Designing a minibinder for D-aminoacyl-tRNA deacylase

The target is bacterial D-aminoacyl-tRNA deacylase: MKLVIQRVTKASVIINKQVHNSINSGLLVLCGIQADDDNNDIDYLVNKLTNLRIFSDNNNDFNNSILDINGEILLISQFTLMANTRKGRRPSWDMAANSDIAKPIYDLLLDNLLNQGVIVKDGVFGSDMQIELVNDGPVTIIIDSKDRLASRK

The starting binder, which is the first template: MKRKRKRIIDIYLSDDDPLLNVLKAIKEILDGAKGKIVRITFSKDGTIEIIVTDEKEEEEVIIRLKN

The two are predicted to dock like this:
């Protein structure tokens, strides 16, 4: 599973021309779910999201996590960009999961974040979504859960 | 209400790692958008469009991610 993580002062998701959810200071998290993602990928990313120190403390050092600032996550899944090409130029599903595979994995990610005490708001999985945001920094990070395998002793 | 200046940019992504290439493209756009309003549209057909607007809403760059 791959994430784009954007530090924001505010973000909202708009569906059918209406604001569905909005957050203040926190993180916009765009996730791309892969067909082979499992609990190990989710545990890795939940740990990263909850412990990542990218918010300023009172000394202007990045020592605060999203939990330390009581920040919010806007979680948006984009799962089928490459798999849903009209002509199937590259019909390999190995790089991105289709909706039937991705939805349970997405739900597990959401549930595990909530269980860590993170305030999480989301869009509607599989719908047309517009995300509006104001970046904070910018601080933009890509995390790949497959990187947990690269540091095997 | 002033007329907005619009630019349209098409970014063609390679197929070698499509998910990573999309996310990298989004990251590059977000990194370049300091002090700007960003709107990202995810369509059910897999289309991704990113609109970057300056604070005064006088200029708008429309970026379309294509495969």
């Amino acid at each position: 599973m791959k994430l784009v993580i954007q530090r924001v002062t505010k973000a909202s998701v708009i569906i059918n021309k209406q604001v569905h959810n909005s957050i203040n200071s926190g993180l916009l998290v765009l996730c791309g779910i892969q067909a082979d993602d499992d609990n190990n990928d989710i545990d890795y990313l939940v740990n990263k999201l909850t412990n990542l120190r990218i918010f300023s403390d009172n000394n202007n050092d990045f020592n605060n996590s999203i939990l330390d600032i009581n920040g919010e996550i806007l979680l948006i899944s984009q799962f089928t960009l490459m798999a849903n090409t009209r002509k199937g130029r590259r019909p390999s599903w190995d790089m991105a999961a289709n909706s039937d595979i991705a939805k349970p994995i997405y739900d597990l990610l959401l549930d595990n974040l909530l269980n860590q005490g993170v305030i999480v708001k989301d869009g509607v999985f599989g719908s047309d979504m517009q995300i509006e945001l104001v970046n904070d920094g910018p601080v933009t990070i890509i995390i790949d859960s497959k990187d947990r395998l690269a540091s095997r002793k | 209400m002033k007329r907005k200046r619009k630019r349209i940019i098409d970014i063609y992504l390679s197929d070698d790692d499509p998910l990573l290439n999309v996310l990298k493209a989004i990251k590059e756009i977000l990194d370049g958008a300091k002090g700007k309003i960003v709107r990202i549209t995810f369509s059910k057909d897999g289309t991704i469009e990113i609109i970057v607007t300056d604070e005064k809403e006088e200029e708008e760059v429309i970026i379309r991610l294509k495969n």

All structures and outcomes here are a model's predictions, plausible but untested by experiment.

1. Q: What follows from R to T at position 39, where the binder's strand arginine touches target Q130 and forms a salt bridge with E132? A: Predicted affinity holds steady, and the template stays. Threonine keeps only the Q130 contact, while binder I40 gains target L133. The salt bridge appears dispensable.

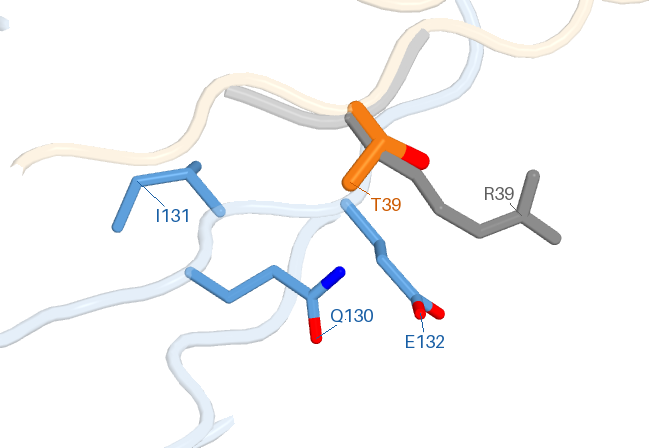
R to T at position 39 near target Q130 and E132, with the old side chain gray, the new orange and the target blue. Here and below, any dashes link polar atoms that lie close in one sampled model; only those that persist from model to model count as bonds in the text.

2. Q: Binder helix residue L23 rests on target K2 and V4, L30 on target Q6, L133 and T140, and strand residue I48 has no steady partner. What about L to I at position 23, L to K at 30 and I to L at 48 together? A: Predicted affinity falls sharply, and the candidate is dropped. The model cannot place it reliably. Putting lysine on a partly nonpolar patch may be costly, but no replacement can be singled out.

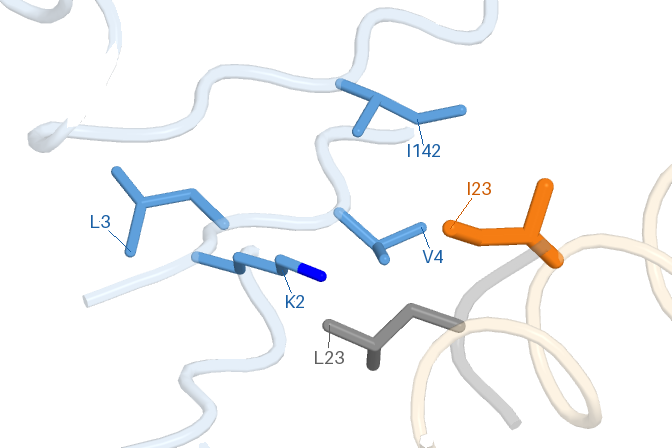
L to I at position 23, with target K2, V4 and I142.

3. Q: How does I to D at position 40 fare, where the binder's strand pairs with the backbone of target I131? A: It is predicted to be severely damaging and is discarded. No convincing complex emerges. Aspartate favors strands poorly and probably brings a charge into nonpolar surroundings.

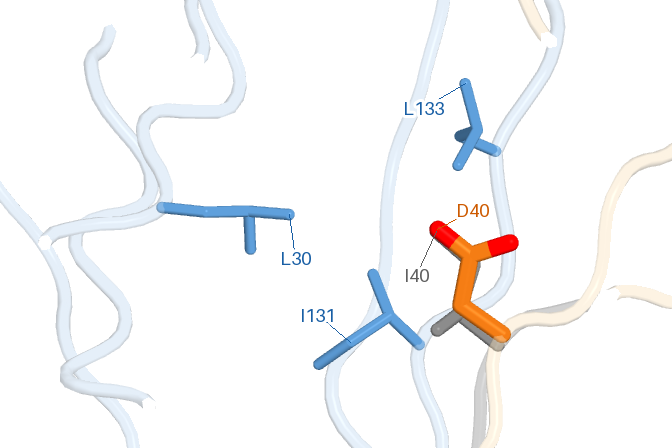
I to D at position 40, with target L30, I131 and L133.

4. Q: Binder L23 lies against target K2 and V4. What does L to M at position 23 do on its own? A: Predicted affinity rises, and this becomes the template. Methionine keeps those partners and adds target L3 and C31. Its longer, flexible side chain likely fits further into the target's sheet surface.

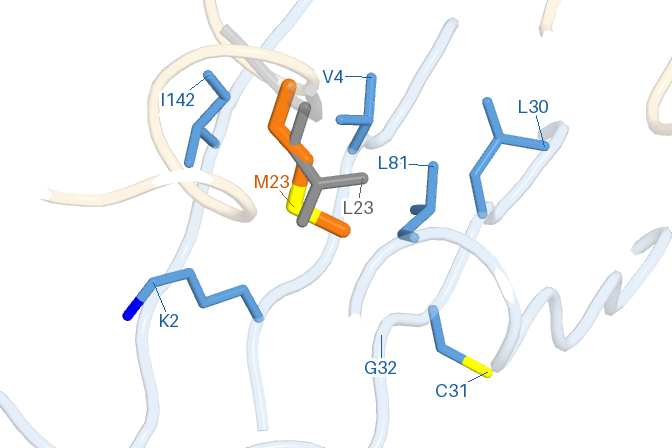
L to M at position 23, with target K2, V4 and C31.

5. Q: What comes of K to P at position 34, a binder loop residue touching target P138? A: It is predicted to improve binding and is carried forward. Proline meets target G137, and the backbones of binder L30, G35 and K36 gain hydrogen bonds to target N135, although F42 and K44 lose target I76 and S127, respectively. Proline may stiffen the loop in a shape that extends the strand pairing.

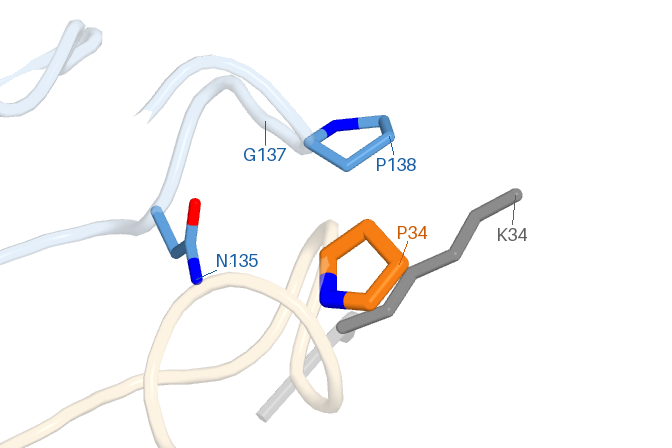
K to P at position 34, with target N135, G137 and P138.

6. Q: Binder K36 now pairs its backbone with target N135. How does K to L at position 36 compare? A: By the model, it is about as likely to bind, so lysine stays. Leucine keeps the pairing, which presumably depends little on the side chain.

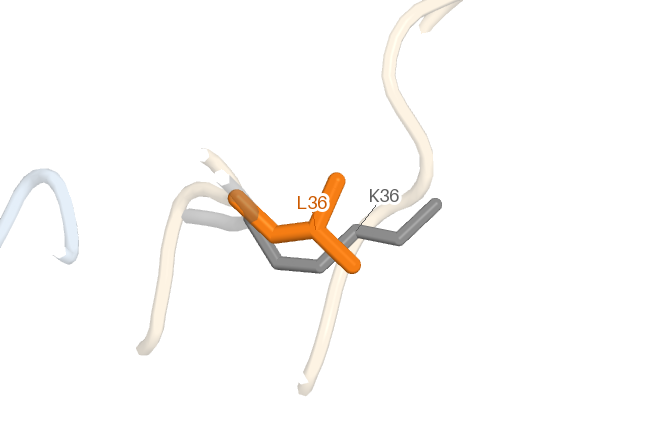
K to L at position 36, with no target residue near enough to draw.

7. Q: In the template, binder strand residue F42 contacts target Q78, F79 and M82. What happens with F to E at position 42? A: It is predicted to be tolerated, but is not adopted. Glutamate retains F79 and M82, while binder L19, V22 and M23 lose target F79. The contacts do not explain why this costs so little.

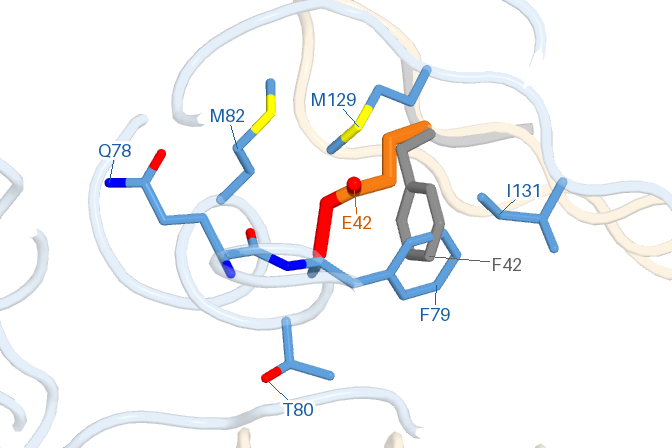
F to E at position 42, with target Q78, F79 and M82.

8. Q: What about I to L at position 26, where the binder's helix leans on target F79? A: The template remains, as predicted affinity hardly moves. Leucine also meets F79, while binder V22 gains target M82 and D31 bonds to the target T140 backbone. The similarly sized nonpolar residues seem interchangeable.

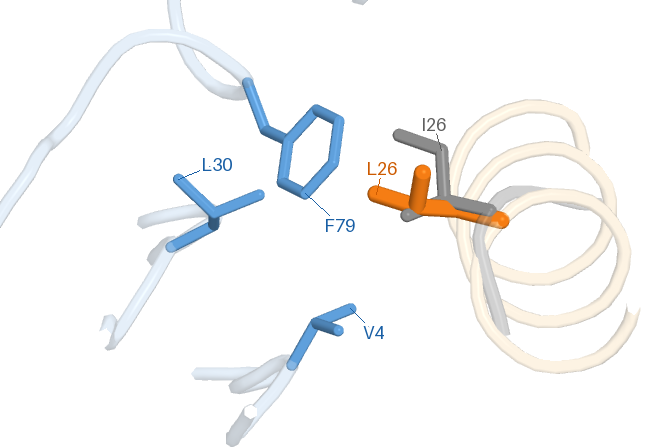
I to L at position 26, with target V4, L30 and F79.

9. Q: Binder strand residue T41 forms a hydrogen bond with target Q130. What is the effect of T to S at position 41? A: Predicted binding is much the same, and threonine is kept. Serine only grazes target M129 and Q130, suggesting that the bond contributes little.

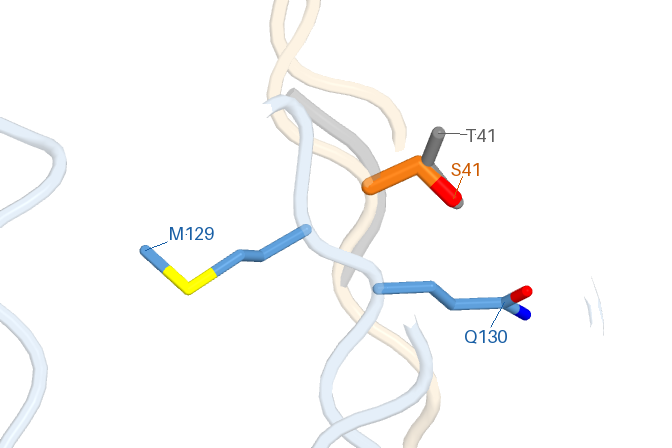
T to S at position 41, with target M129 and Q130.

10. Q: How does I to V at position 37 turn out, where the binder's strand touches target E132? A: It is predicted to be neutral, leaving the template in place. Valine still reaches E132; binder M23 gains target I142 and F42 loses target Q78. Both side chains branch near the backbone, which likely suits the strand.

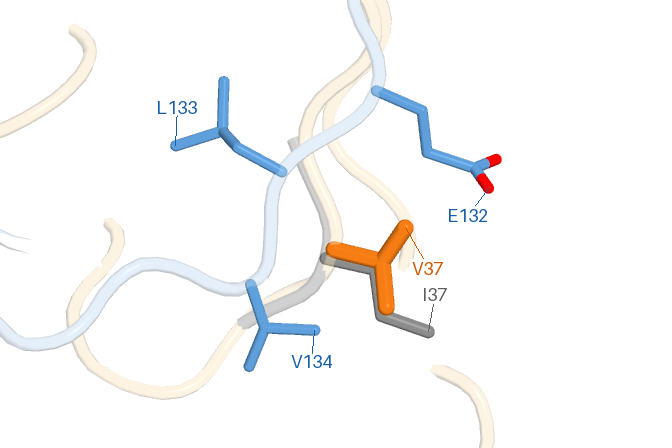
I to V at position 37, with target E132, L133 and V134.

11. Q: Binder helix residue K24 just brushes target I142. What does K to I at position 24 bring? A: Predicted affinity stays level, and the candidate is set aside. Isoleucine makes equally faint contact, and binder V22 gains target M82. The site is probably too peripheral to reward a nonpolar residue.

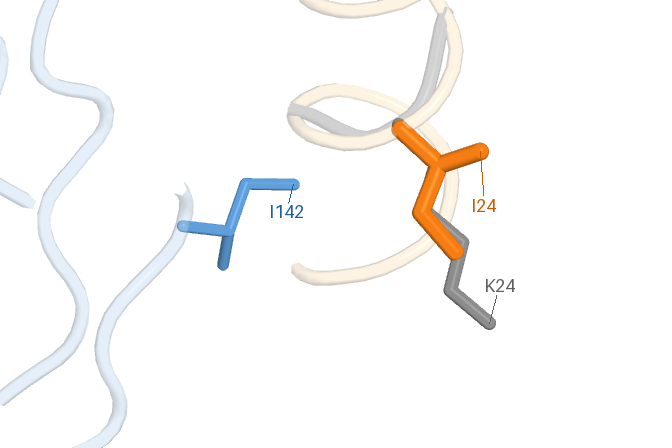
K to I at position 24, beside target I142.

12. Q: In the binder's helix, P18 has no lasting partner and L19 contacts target K2, G32 and F79, while loop residue K44 forms a salt bridge with target D128. What about P to F at position 18, L to W at 19 and K to R at 44? A: The set is predicted to be tolerated, without displacing the template. F18 stays free, W19 meets target F79 and M82, R44 preserves the bridge, and binder M23 loses target L3. Gains and losses may cancel.

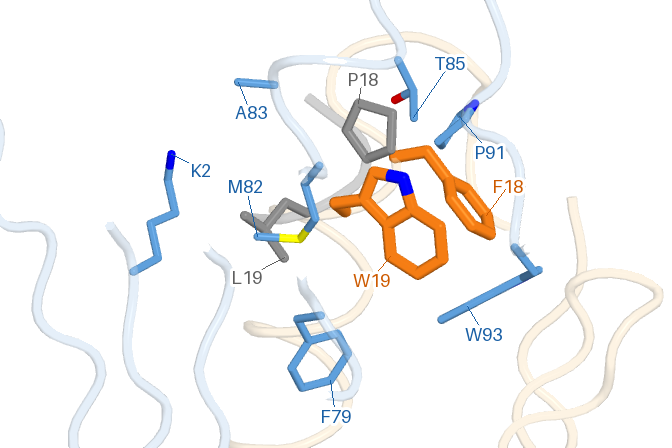
L to W at position 19 and P to F at 18, with target K2, F79, M82 and W93.

13. Q: Binder K4, in the first strand, has no stable target contact, K24 grazes target I142, and I37 touches target E132. What follows from K to Y at position 4, K to R at 24 and I to T at 37? A: The combination is predicted to be advantageous and becomes the template. Each new residue behaves much like its predecessor, and binder M23 gains target I142. That contact also appeared in candidate 10 without benefit, so the gain is unexplained and no single replacement earns the credit.

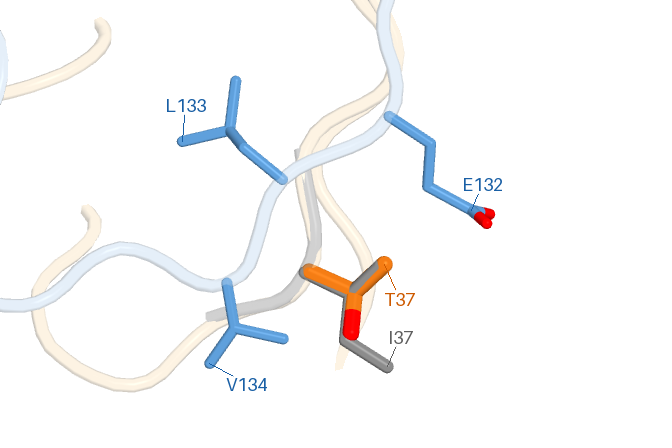
I to T at position 37, with target E132, L133 and V134.

14. Q: Binder F42 now contacts target L30, Q78 and F79 and pairs with the M129 backbone. How does F to H at position 42 fare? A: Predicted affinity is essentially unchanged, so phenylalanine stays. Histidine keeps Q78 and F79 and bonds to the Q78 backbone, but the L30 and M129 contacts go, and binder K44 loses target D128. As with glutamate, the site seems to accept a polar side chain.

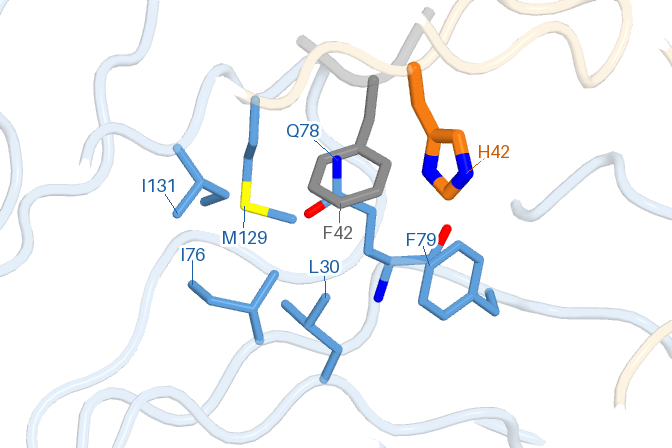
F to H at position 42, with target L30, Q78, F79 and M129.

15. Q: What about K to T at position 27, where the binder's helix touches target T140 and I142 and bonds to the T140 backbone? A: The model finds binding about equally likely, and the template stands. Threonine merely rests on T140, and binder V22 and M23 lose target W93 and I142, respectively. Binder D31 also loses its bond to T140, so these polar links appear optional.

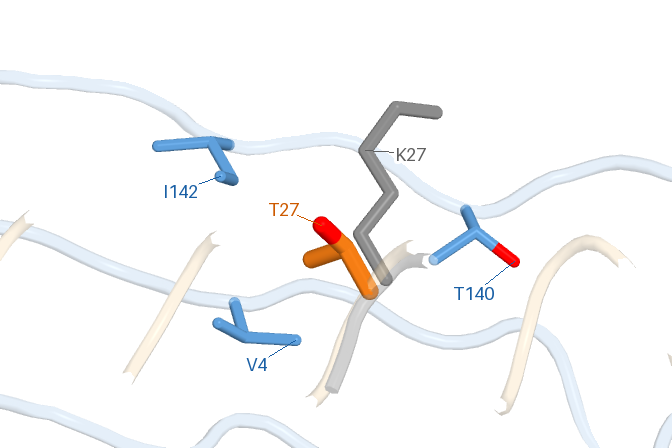
K to T at position 27, with target V4, T140 and I142.

16. Q: Binder L19 sits against target K2, G32, F79 and W93. What does N bring, in the replacement L to N at position 19? A: It is predicted to impair binding and is dropped. Asparagine holds no steady contact. Binder L20 loses target K2, V22 trades target F79 and W93 for L81, and I48 gains target T80. Since tryptophan was tolerated within candidate 12, this aromatic patch probably needs nonpolar bulk.

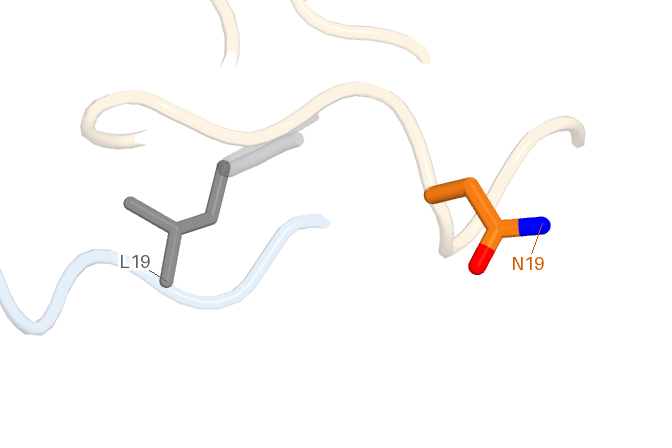
L to N at position 19, with the old binder overlaid on the new pose and no target residue near enough to draw.

17. Q: Binder L30 touches target Q6 and T140 and bonds to N135, V38 pairs with target L133, and F42 contacts target L30, Q78, F79 and M129. What comes of L to G at position 30, V to P at 38 and F to A at 42? A: By the model, this candidate is far less likely to bind, and it is rejected. No dependable binding arrangement is found. Glycine may loosen the helix, proline lacks the backbone hydrogen used in strand pairing, and alanine removes bulk, but their effects cannot be separated.

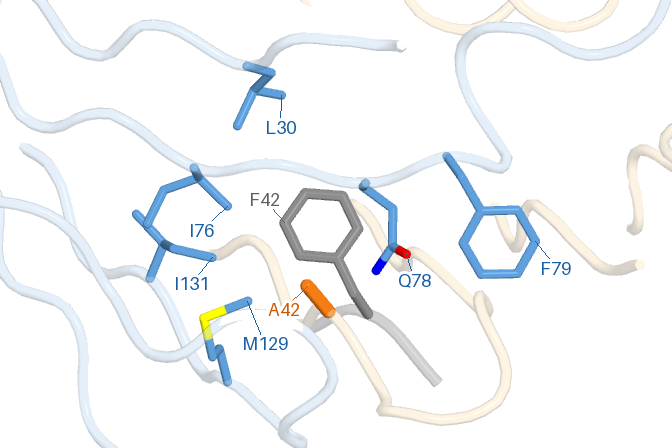
F to A at position 42, with target L30, Q78, F79 and M129.

The best design is candidate 13, with a confidently modelled interface and far better predicted binding than the start. It carries K to Y at position 4, L to M at 23, K to R at 24, K to P at 34 and I to T at 37.

Final sequence: MKRYRKRIIDIYLSDDDPLLNVMRAIKEILDGAPGKTVRITFSKDGTIEIIVTDEKEEEEVIIRLKN

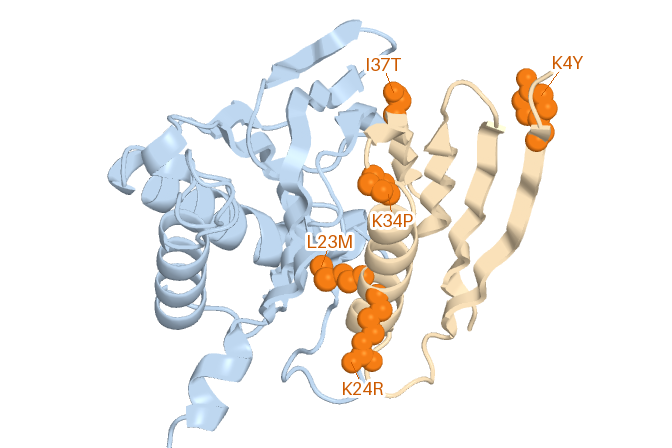
The whole final complex, with the target pale blue, the binder pale orange and the replaced side chains as orange spheres.

For this target, the predictions favor a binder strand whose backbone, at positions 35, 36, 38, 40 and 42, pairs with target M129 to N135, preceded by proline at 34. Beside it, they favor a helix with a bulky nonpolar residue at 19 for target F79 and W93, methionine at 23 for K2 to V4, and isoleucine or leucine at 26 for F79. Positions 24, 27, 36, 37, 39, 41 and 42 accept some variation. The predictions argue against aspartate at 40 and asparagine at 19. Lysine or glycine at 30 and proline at 38 also look risky, though they appear only alongside other replacements.